Side-chain changes in a minibinder against an anti-sigma factor antagonist

The starting design is an 87-residue minibinder against an anti-sigma factor antagonist from Bacteroidota. All structures here are predicted, and the binding outcomes are computed from them rather than measured.

Target sequence: MQIEQLPNGEKEHLRLSLRGELDALTAPKLYEEISRLVQERPGLQKITLHCRDLVYLSSAGAGILLMCMDNFAPKGITLELAEVQPEVYNILDLLGLTKLMSVSHA

Starting design: SKLKEKILKLLEKISDILQKIVKKIKKSDDGNEKIEEKIRILLIIIMYFFGYFILNDDDDDEDAYKEIVEFLEELLKAVEEYKKENQ

Predicted structure:
């Protein structure tokens, strides 16, 4: 899985592009990378994961997204997923995550 | 850790079956919304277990991990039986 920080004009908003598959093997890297960026950015308020090129999500991967959301909320940071493909959206919906976090379609 | 890997595999199997059950309830008008909600709560708990075991590097409590494996094996059997009885 590839994780790429996208440029934007706001310091309070972190935008990451996710490419490939998010599962038990790849989830630790995602968590580590996001946690590092959060720690480096006091005043961060929102993280958007751009999922246009995310083609697979397992329950383990969804669990890591849930952990991110729960770890960042006390810091005032909102996690959202954008450009989510239909197959991945359906998994998020089946797991109940679309009711717990902001998820938008591709 | 072999016990940690087994726990993650059991969680994945249980989650896969629970997702199939939820999908079937959502497609059918004879589904029970209260049962659907309970299964979704269980899926959220499973996802928290995924997060815990993926991120936790501590293998020191082998007896606790063995107990968790036994619990998840029983849970898997119960979920498999529920799916059979409600297909």
């Amino acid at each position: 899985m590839q994780i790429e920080q996208l440029p934007n004009g706001e310091k309070e908003h972190l935008r990451l592009s996710l490419r490939g598959e998010l599962d038990a093997l790849t989830a630790p890297k995602l968590y580590e990378e996001i946690s590092r960026l959060v720690q480096e950015r006091p005043g961060l308020q929102k993280i958007t994961l751009h999922c246009r090129d995310l083609v697979y999500l397992s329950s383990a991967g969804a669990g890591i997204l849930l952990m991110c959301m729960d770890n960042f909320a006390p810091k005032g940071i909102t996690l959202e997923l954008a450009e989510v493909q239909p197959e991945v959206y359906n998994i998020l919906d089946l797991l109940g995550l679309t009711k717990l976090m902001s998820v938008s379609h591709a | 850790s072999k016990l940690k890997e087994k726990i993650l595999k059991l969680l994945e199997k249980i989650s896969d079956i629970l997702q199939k059950i939820v999908k079937k309830i959502k497609k059918s008008d004879d589904g029970n919304e209260k049962i659907e909600e309970k299964i979704r709560i269980l899926l959220i708990i499973i996802m928290y277990f995924f997060g815990y075991f993926i991120l936790n590097d501590d293998d020191d409590d082998e007896d606790a991990y063995k107990e968790i494996v036994e619990f998840l094996e029983e849970l898997l059997k119960a979920v498999e039986e529920y799916k059979k009885e409600n297909q």

On binder helix 1, Ser15 and Gln19 hydrogen-bond to target Ser59, Val22 and Lys23 rest against target Leu94, and Lys26 forms a salt bridge with target Asp93. On helix 2, Leu43, Met47, Phe50, Ile54 and Leu55 cover a mostly nonpolar surface running from target Leu95 to target Tyr31. Binder Arg40 hydrogen-bonds to the backbone of target Asp93 and Leu94, and binder Tyr48 to target Asp70. Each round changes the template, meaning the best binder so far.

Round 1. Introducing K9S, K24L, F50E and I54L is predicted to raise binding. Glu50 lies against target Ser59 and Ala60 as phenylalanine did, and adds a hydrogen bond to that serine. Leu54 keeps isoleucine's contacts with target Ala24, Ala60 and Ile64, though not Pro28. Binder positions 9 and 24 stay off the interface. A polar partner for the serine plausibly helps, but no change is isolated. This design becomes the template.

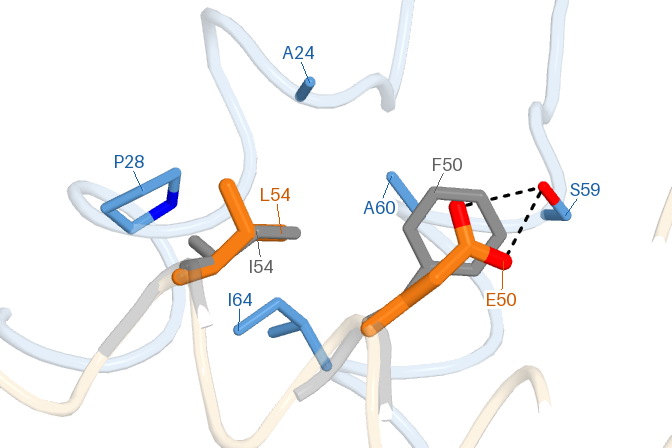
I54L and F50E near target Ala24, Ser59, Ala60 and Ile64, with old side chains gray, new ones orange and target residues blue. Throughout, dashed lines are the polar contacts of just the one model drawn; the text counts only contacts that most of the models share.

Round 2. Judged against the template, S15T, Q19E, K26H and M47N confer diminished predicted binding. Met47 spans target Ser59, Leu66 and Leu95, which the shorter, polar asparagine hardly reaches. Thr15 loses the hydrogen bond to target Ser59, Glu19 packs as before, and His26 makes no lasting contact. Either the lost packing or the lost bond could be responsible. The template stays.

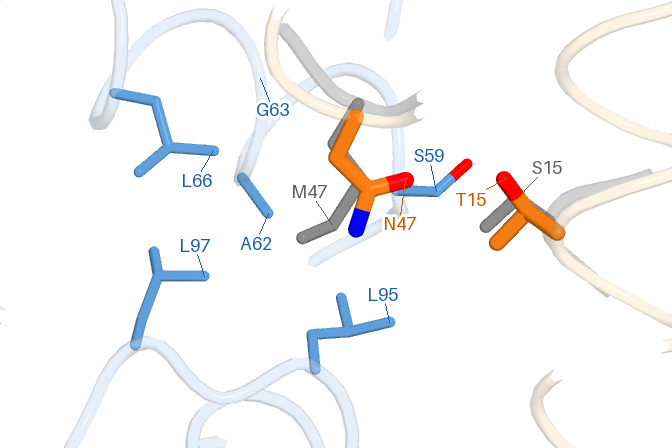
M47N and S15T near target Ser59, Leu66 and Leu95.

Round 3. L55V appears inconsequential for modelled binding. The smaller valine holds target Tyr31 and Met67 but lets go of target Pro28 and Ile64, suggesting that leucine's extra reach is dispensable. The template keeps Leu55.

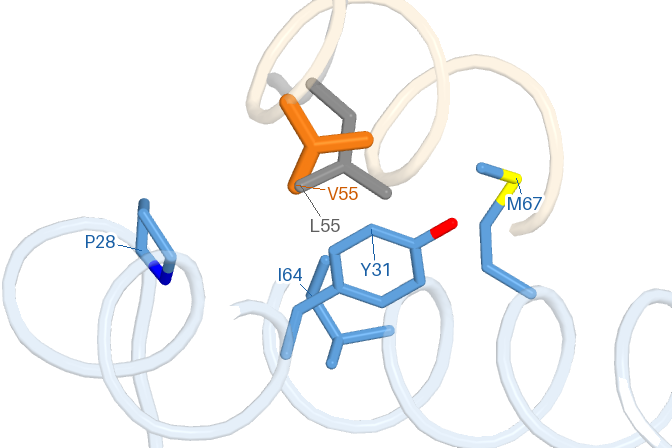
L55V among target Pro28, Tyr31, Ile64 and Met67.

Round 4. Introducing M47T, E50H, Y52W and L55W is expected to lower binding. Thr47 loses target Ser59 and Leu95, while bulky Trp55 trades target Ile64 for Glu32. Neighboring binder Leu54 comes off target Ala60 and Ile64. His50 preserves the bond to target Ser59, and Trp52, like tyrosine, only grazes target Met67. Disturbed nonpolar packing is a likely cause, and the changes are dropped.

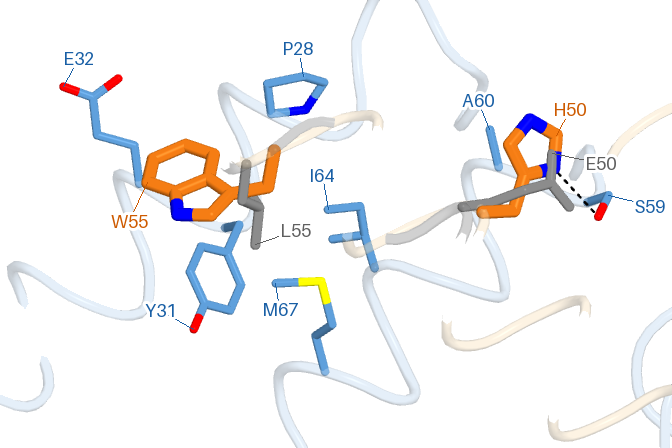
L55W and E50H near target Tyr31, Glu32, Ser59 and Ile64.

Round 5. Against the template, E12Q, K23R, L43F and E50D confer little change in predicted binding. Gln12 gains a hydrogen bond to the backbone of target Ser59, and Asp50 still bonds to that residue. Phe43 extends from target Leu95 onto Leu94, where Arg23 rests as lysine did. Binder Arg40 loses its backbone bonds, however, so gains and losses may cancel. Nothing is carried forward.

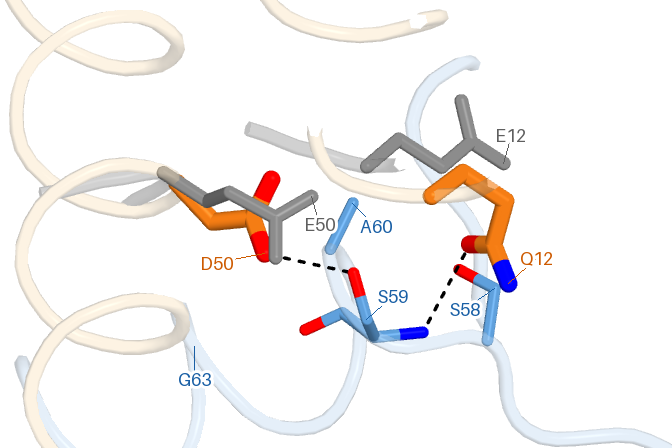
E50D and E12Q beside target Ser58, Ser59 and Ala60.

Round 6. L43I appears detrimental to computed binding. Both side chains touch target Leu95, so that contact does not explain the result. Branching nearer the backbone may shift how the helix sits, since Met47 loses target Leu66 and Gln19 loses target Leu94. The template retains Leu43.

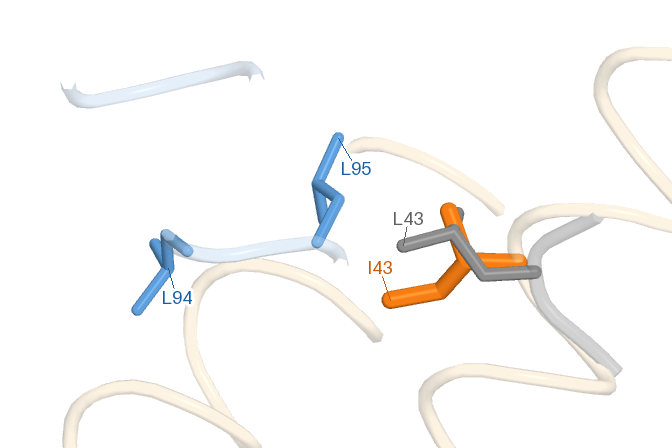
L43I beside target Leu94 and Leu95.

Round 7. Introducing Q19M, R40M, I44L and Y48F is predicted to leave binding about intact. Met19 covers target Leu94 and Leu95 as glutamine did, and Leu44 moves from target Leu100 to Leu66. Met40 cannot make arginine's bonds to the target backbone, and Phe48 lacks the hydroxyl that bonds to target Asp70. The contacts do not show why these losses are tolerated. The template is unchanged.

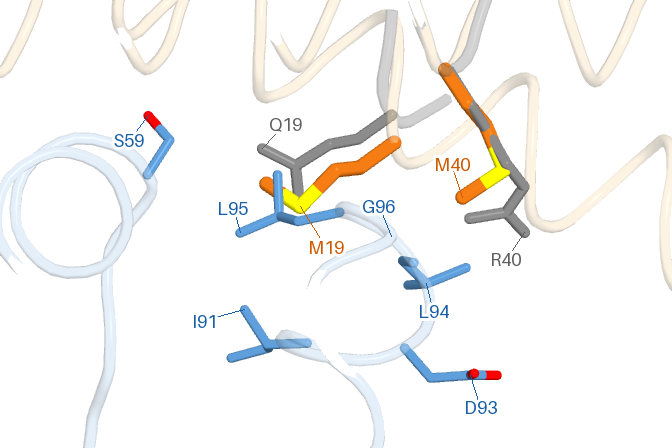
R40M and Q19M near target Asp93, Leu94 and Leu95.

Round 8. Compared with the template, E12P, K26R, E50D and L54A confer greatly diminished predicted binding. Ala54 reaches only target Ala24, giving up target Ala60 and Ile64. Pro12 has no stable contact, like glutamate before it, but may strain helix 1. Arg26 gains a salt bridge to target Asp93 and Asp50 a bond to the backbone of target Ala60, while Arg40 loses its backbone bonds. The new polar contacts apparently cannot compensate, and the set is discarded.

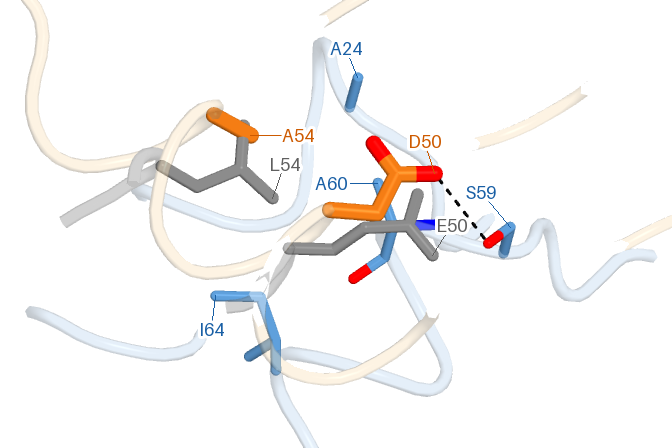
E50D and L54A near target Ala24, Ser59, Ala60 and Ile64.

Round 9. Together, Q19E, V22L, K23R and L54F appear strongly detrimental to modelled binding. Phe54 loses target Ile64, and nearby Glu50 slips off target Ala60, so the ring may fit this patch poorly. Leu22 only brushes target Leu94. Glu19 and Arg23 keep the earlier contacts, although Glu19 now sets a charge against target leucines. The causes cannot be separated, and the template stands.

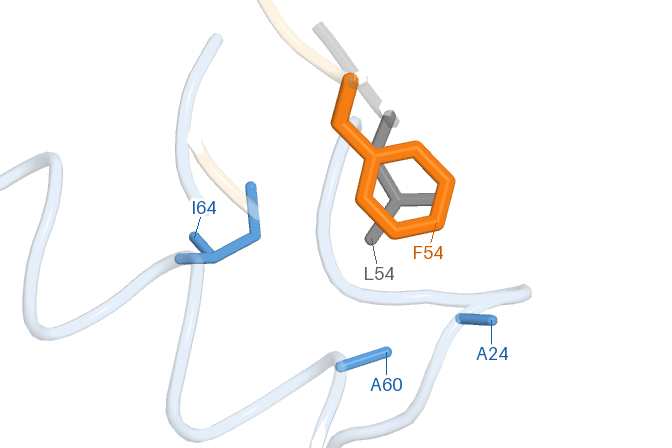
L54F beside target Ala24, Ala60 and Ile64.

Round 10. Introducing V22L alone is expected to leave binding much the same. Leucine meets target Leu94 as valine does, so this change by itself is unlikely to explain round 9. The template keeps Val22.

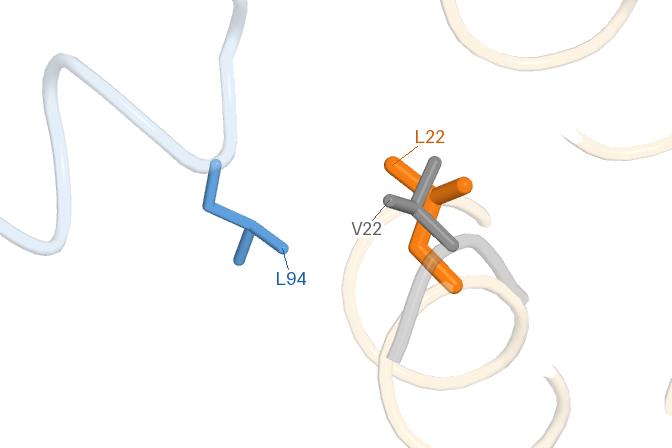
V22L beside target Leu94.

Round 11. Judged against the template, Q19N, R40Q, M47V and E50R confer much weaker predicted binding. The shorter Asn19 and Val47 both lose target Leu95, and Arg50 lies against target Ser59 without hydrogen-bonding to it. Gln40 preserves arginine's backbone bonds and adds a bond to target Lys99. The losses around target Leu95 and Ser59 probably dominate. This design is set aside.

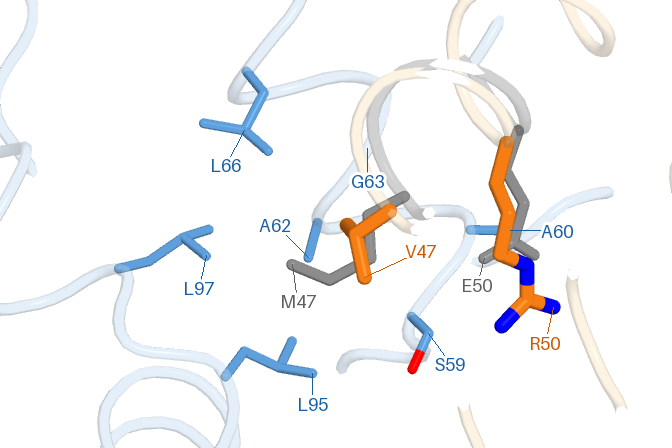
M47V and E50R near target Ser59, Ala60, Leu66 and Leu95.

Round 12. Q19W appears detrimental to computed binding. Tryptophan keeps target Leu94 and Leu95 and also reaches target Ile91. Its bulk may displace other binder residues, as Lys23 leaves target Leu94, Arg40 loses its bond to target Asp93, and Met47 leaves target Leu66. The template retains Gln19.

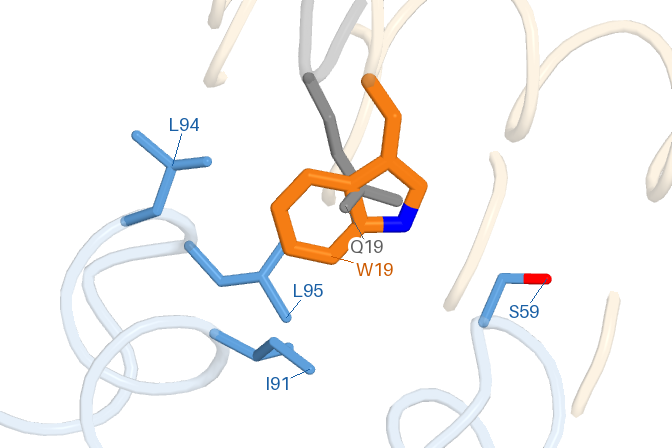
Q19W among target Ile91, Leu94 and Leu95.

Round 13. Introducing Q19Y, K23F, M47S and G51P is predicted to lower binding sharply. Tyr19 and Phe23 both reach target Ile91, but Tyr19 loses target Leu95. Ser47 exchanges methionine's packing for a bond to the backbone of target Ser59. Pro51 presses on target Gly63, Ile64 and Met67, which glycine scarcely meets, yet proline lacks the backbone NH a helix needs and may distort helix 2. None of these is kept.

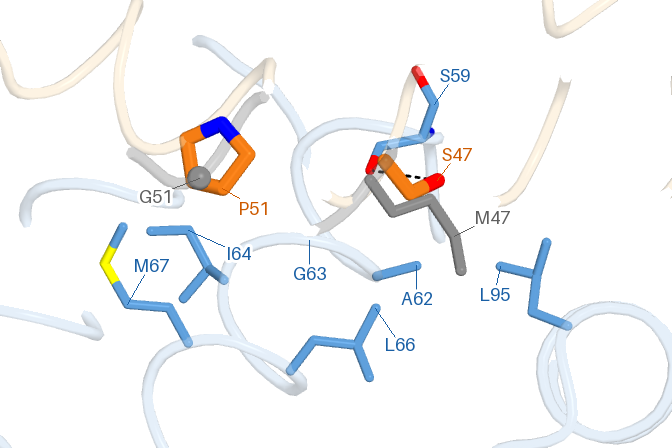
M47S and G51P near target Ser59, Gly63, Ile64 and Met67.

Round 14. Against the template, R40Q alone confers improved predicted binding. Glutamine keeps the hydrogen bonds to the backbone of target Asp93 and Leu94, settles against target Gly96 and bonds to target Lys99. A neutral amide probably suits the space beside that lysine better than a positive charge. Binder Glu12 also gains bonds to the backbone of target Ser59 and Ala60. The drop in round 11 therefore likely arises from the accompanying changes. This design becomes the template.

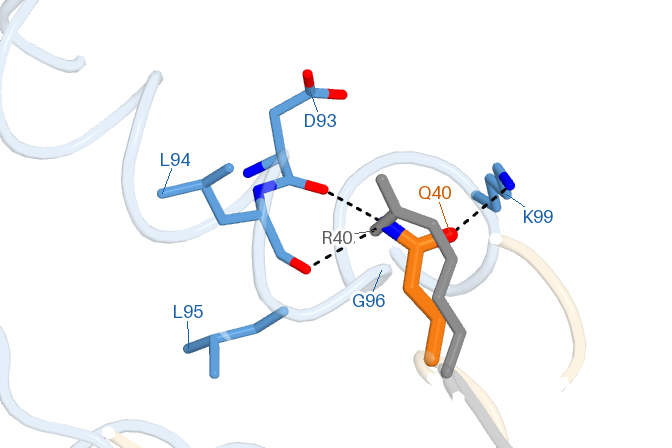
R40Q beside target Asp93, Leu94, Gly96 and Lys99.

Round 15. Together, K26R, K27A, E50Q and L55V appear inconsequential for modelled binding. Arg26 maintains the salt bridge to target Asp93, position 27 remains out of contact, and Val55 retains only target Tyr31. Gln50 bonds to target Ser59 as glutamate does, suggesting that hydrogen bonding matters more there than negative charge. The template stays.

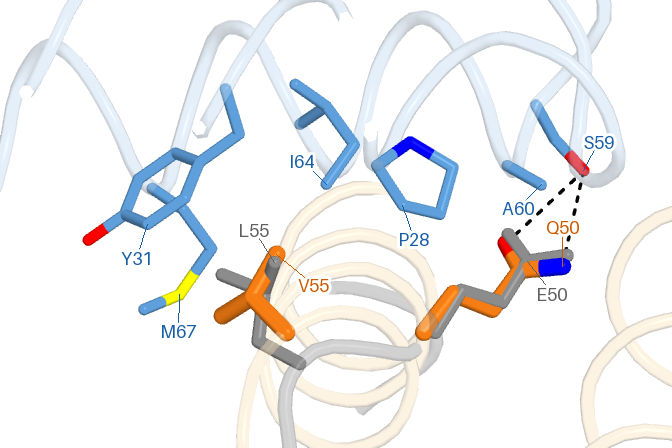
E50Q and L55V near target Tyr31, Ser59 and Ala60.

Round 16. Introducing K26R alone is expected to leave binding essentially intact. Arginine gives up lysine's contact with target Leu94 but still pairs with target Asp93, so either positive side chain seems to serve. The template keeps Lys26.

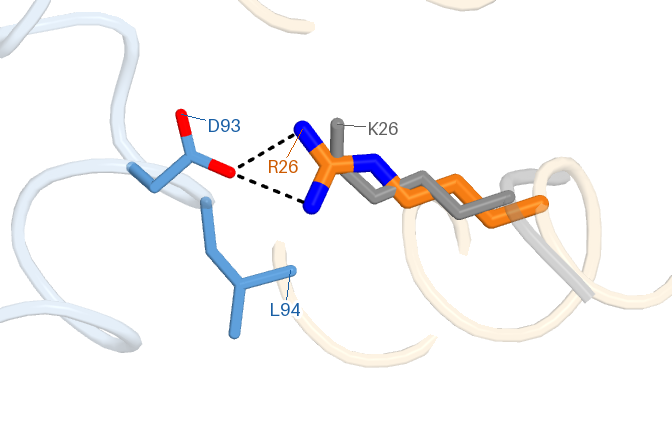
K26R beside target Asp93 and Leu94.

The best design is the round 14 template, carrying K9S, K24L, R40Q, F50E and I54L. Its predicted binding is far better than that of the start, and its interface is modelled with confidence.

Final design: SKLKEKILSLLEKISDILQKIVKLIKKSDDGNEKIEEKIQILLIIIMYFEGYFLLNDDDDDEDAYKEIVEFLEELLKAVEEYKKENQ

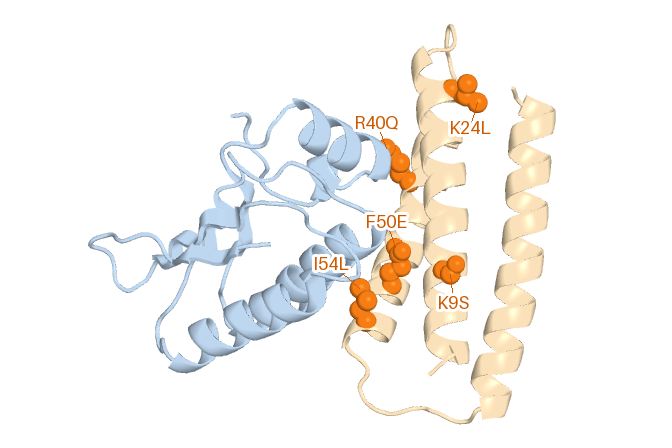
The whole final complex, with the target pale blue, the binder pale orange and side chains that differ from the start as orange spheres.

The predictions favor a nonpolar face on binder helix 2, with Leu43 on target Leu95, a long, flexible Met47 reaching target Leu66 and Leu95, and a medium-sized Leu54 over target Ala60 and Ile64. Around it they favor polar partners: glutamine at binder position 40 for the target backbone and Lys99, the only gain traced to a single change, and a hydrogen-bonding side chain such as glutamate or glutamine at 50 for target Ser59. Binder position 26 accepts lysine or arginine opposite target Asp93, and binder positions 22 and 55 accept valine or leucine.

In the binder, the predictions disfavor isoleucine at 43 and tryptophan at 19, each tested alone. Shorter side chains at 47, alanine or phenylalanine at 54, arginine at 50 and prolines within the helices also look worth avoiding, though that evidence comes only from combined changes.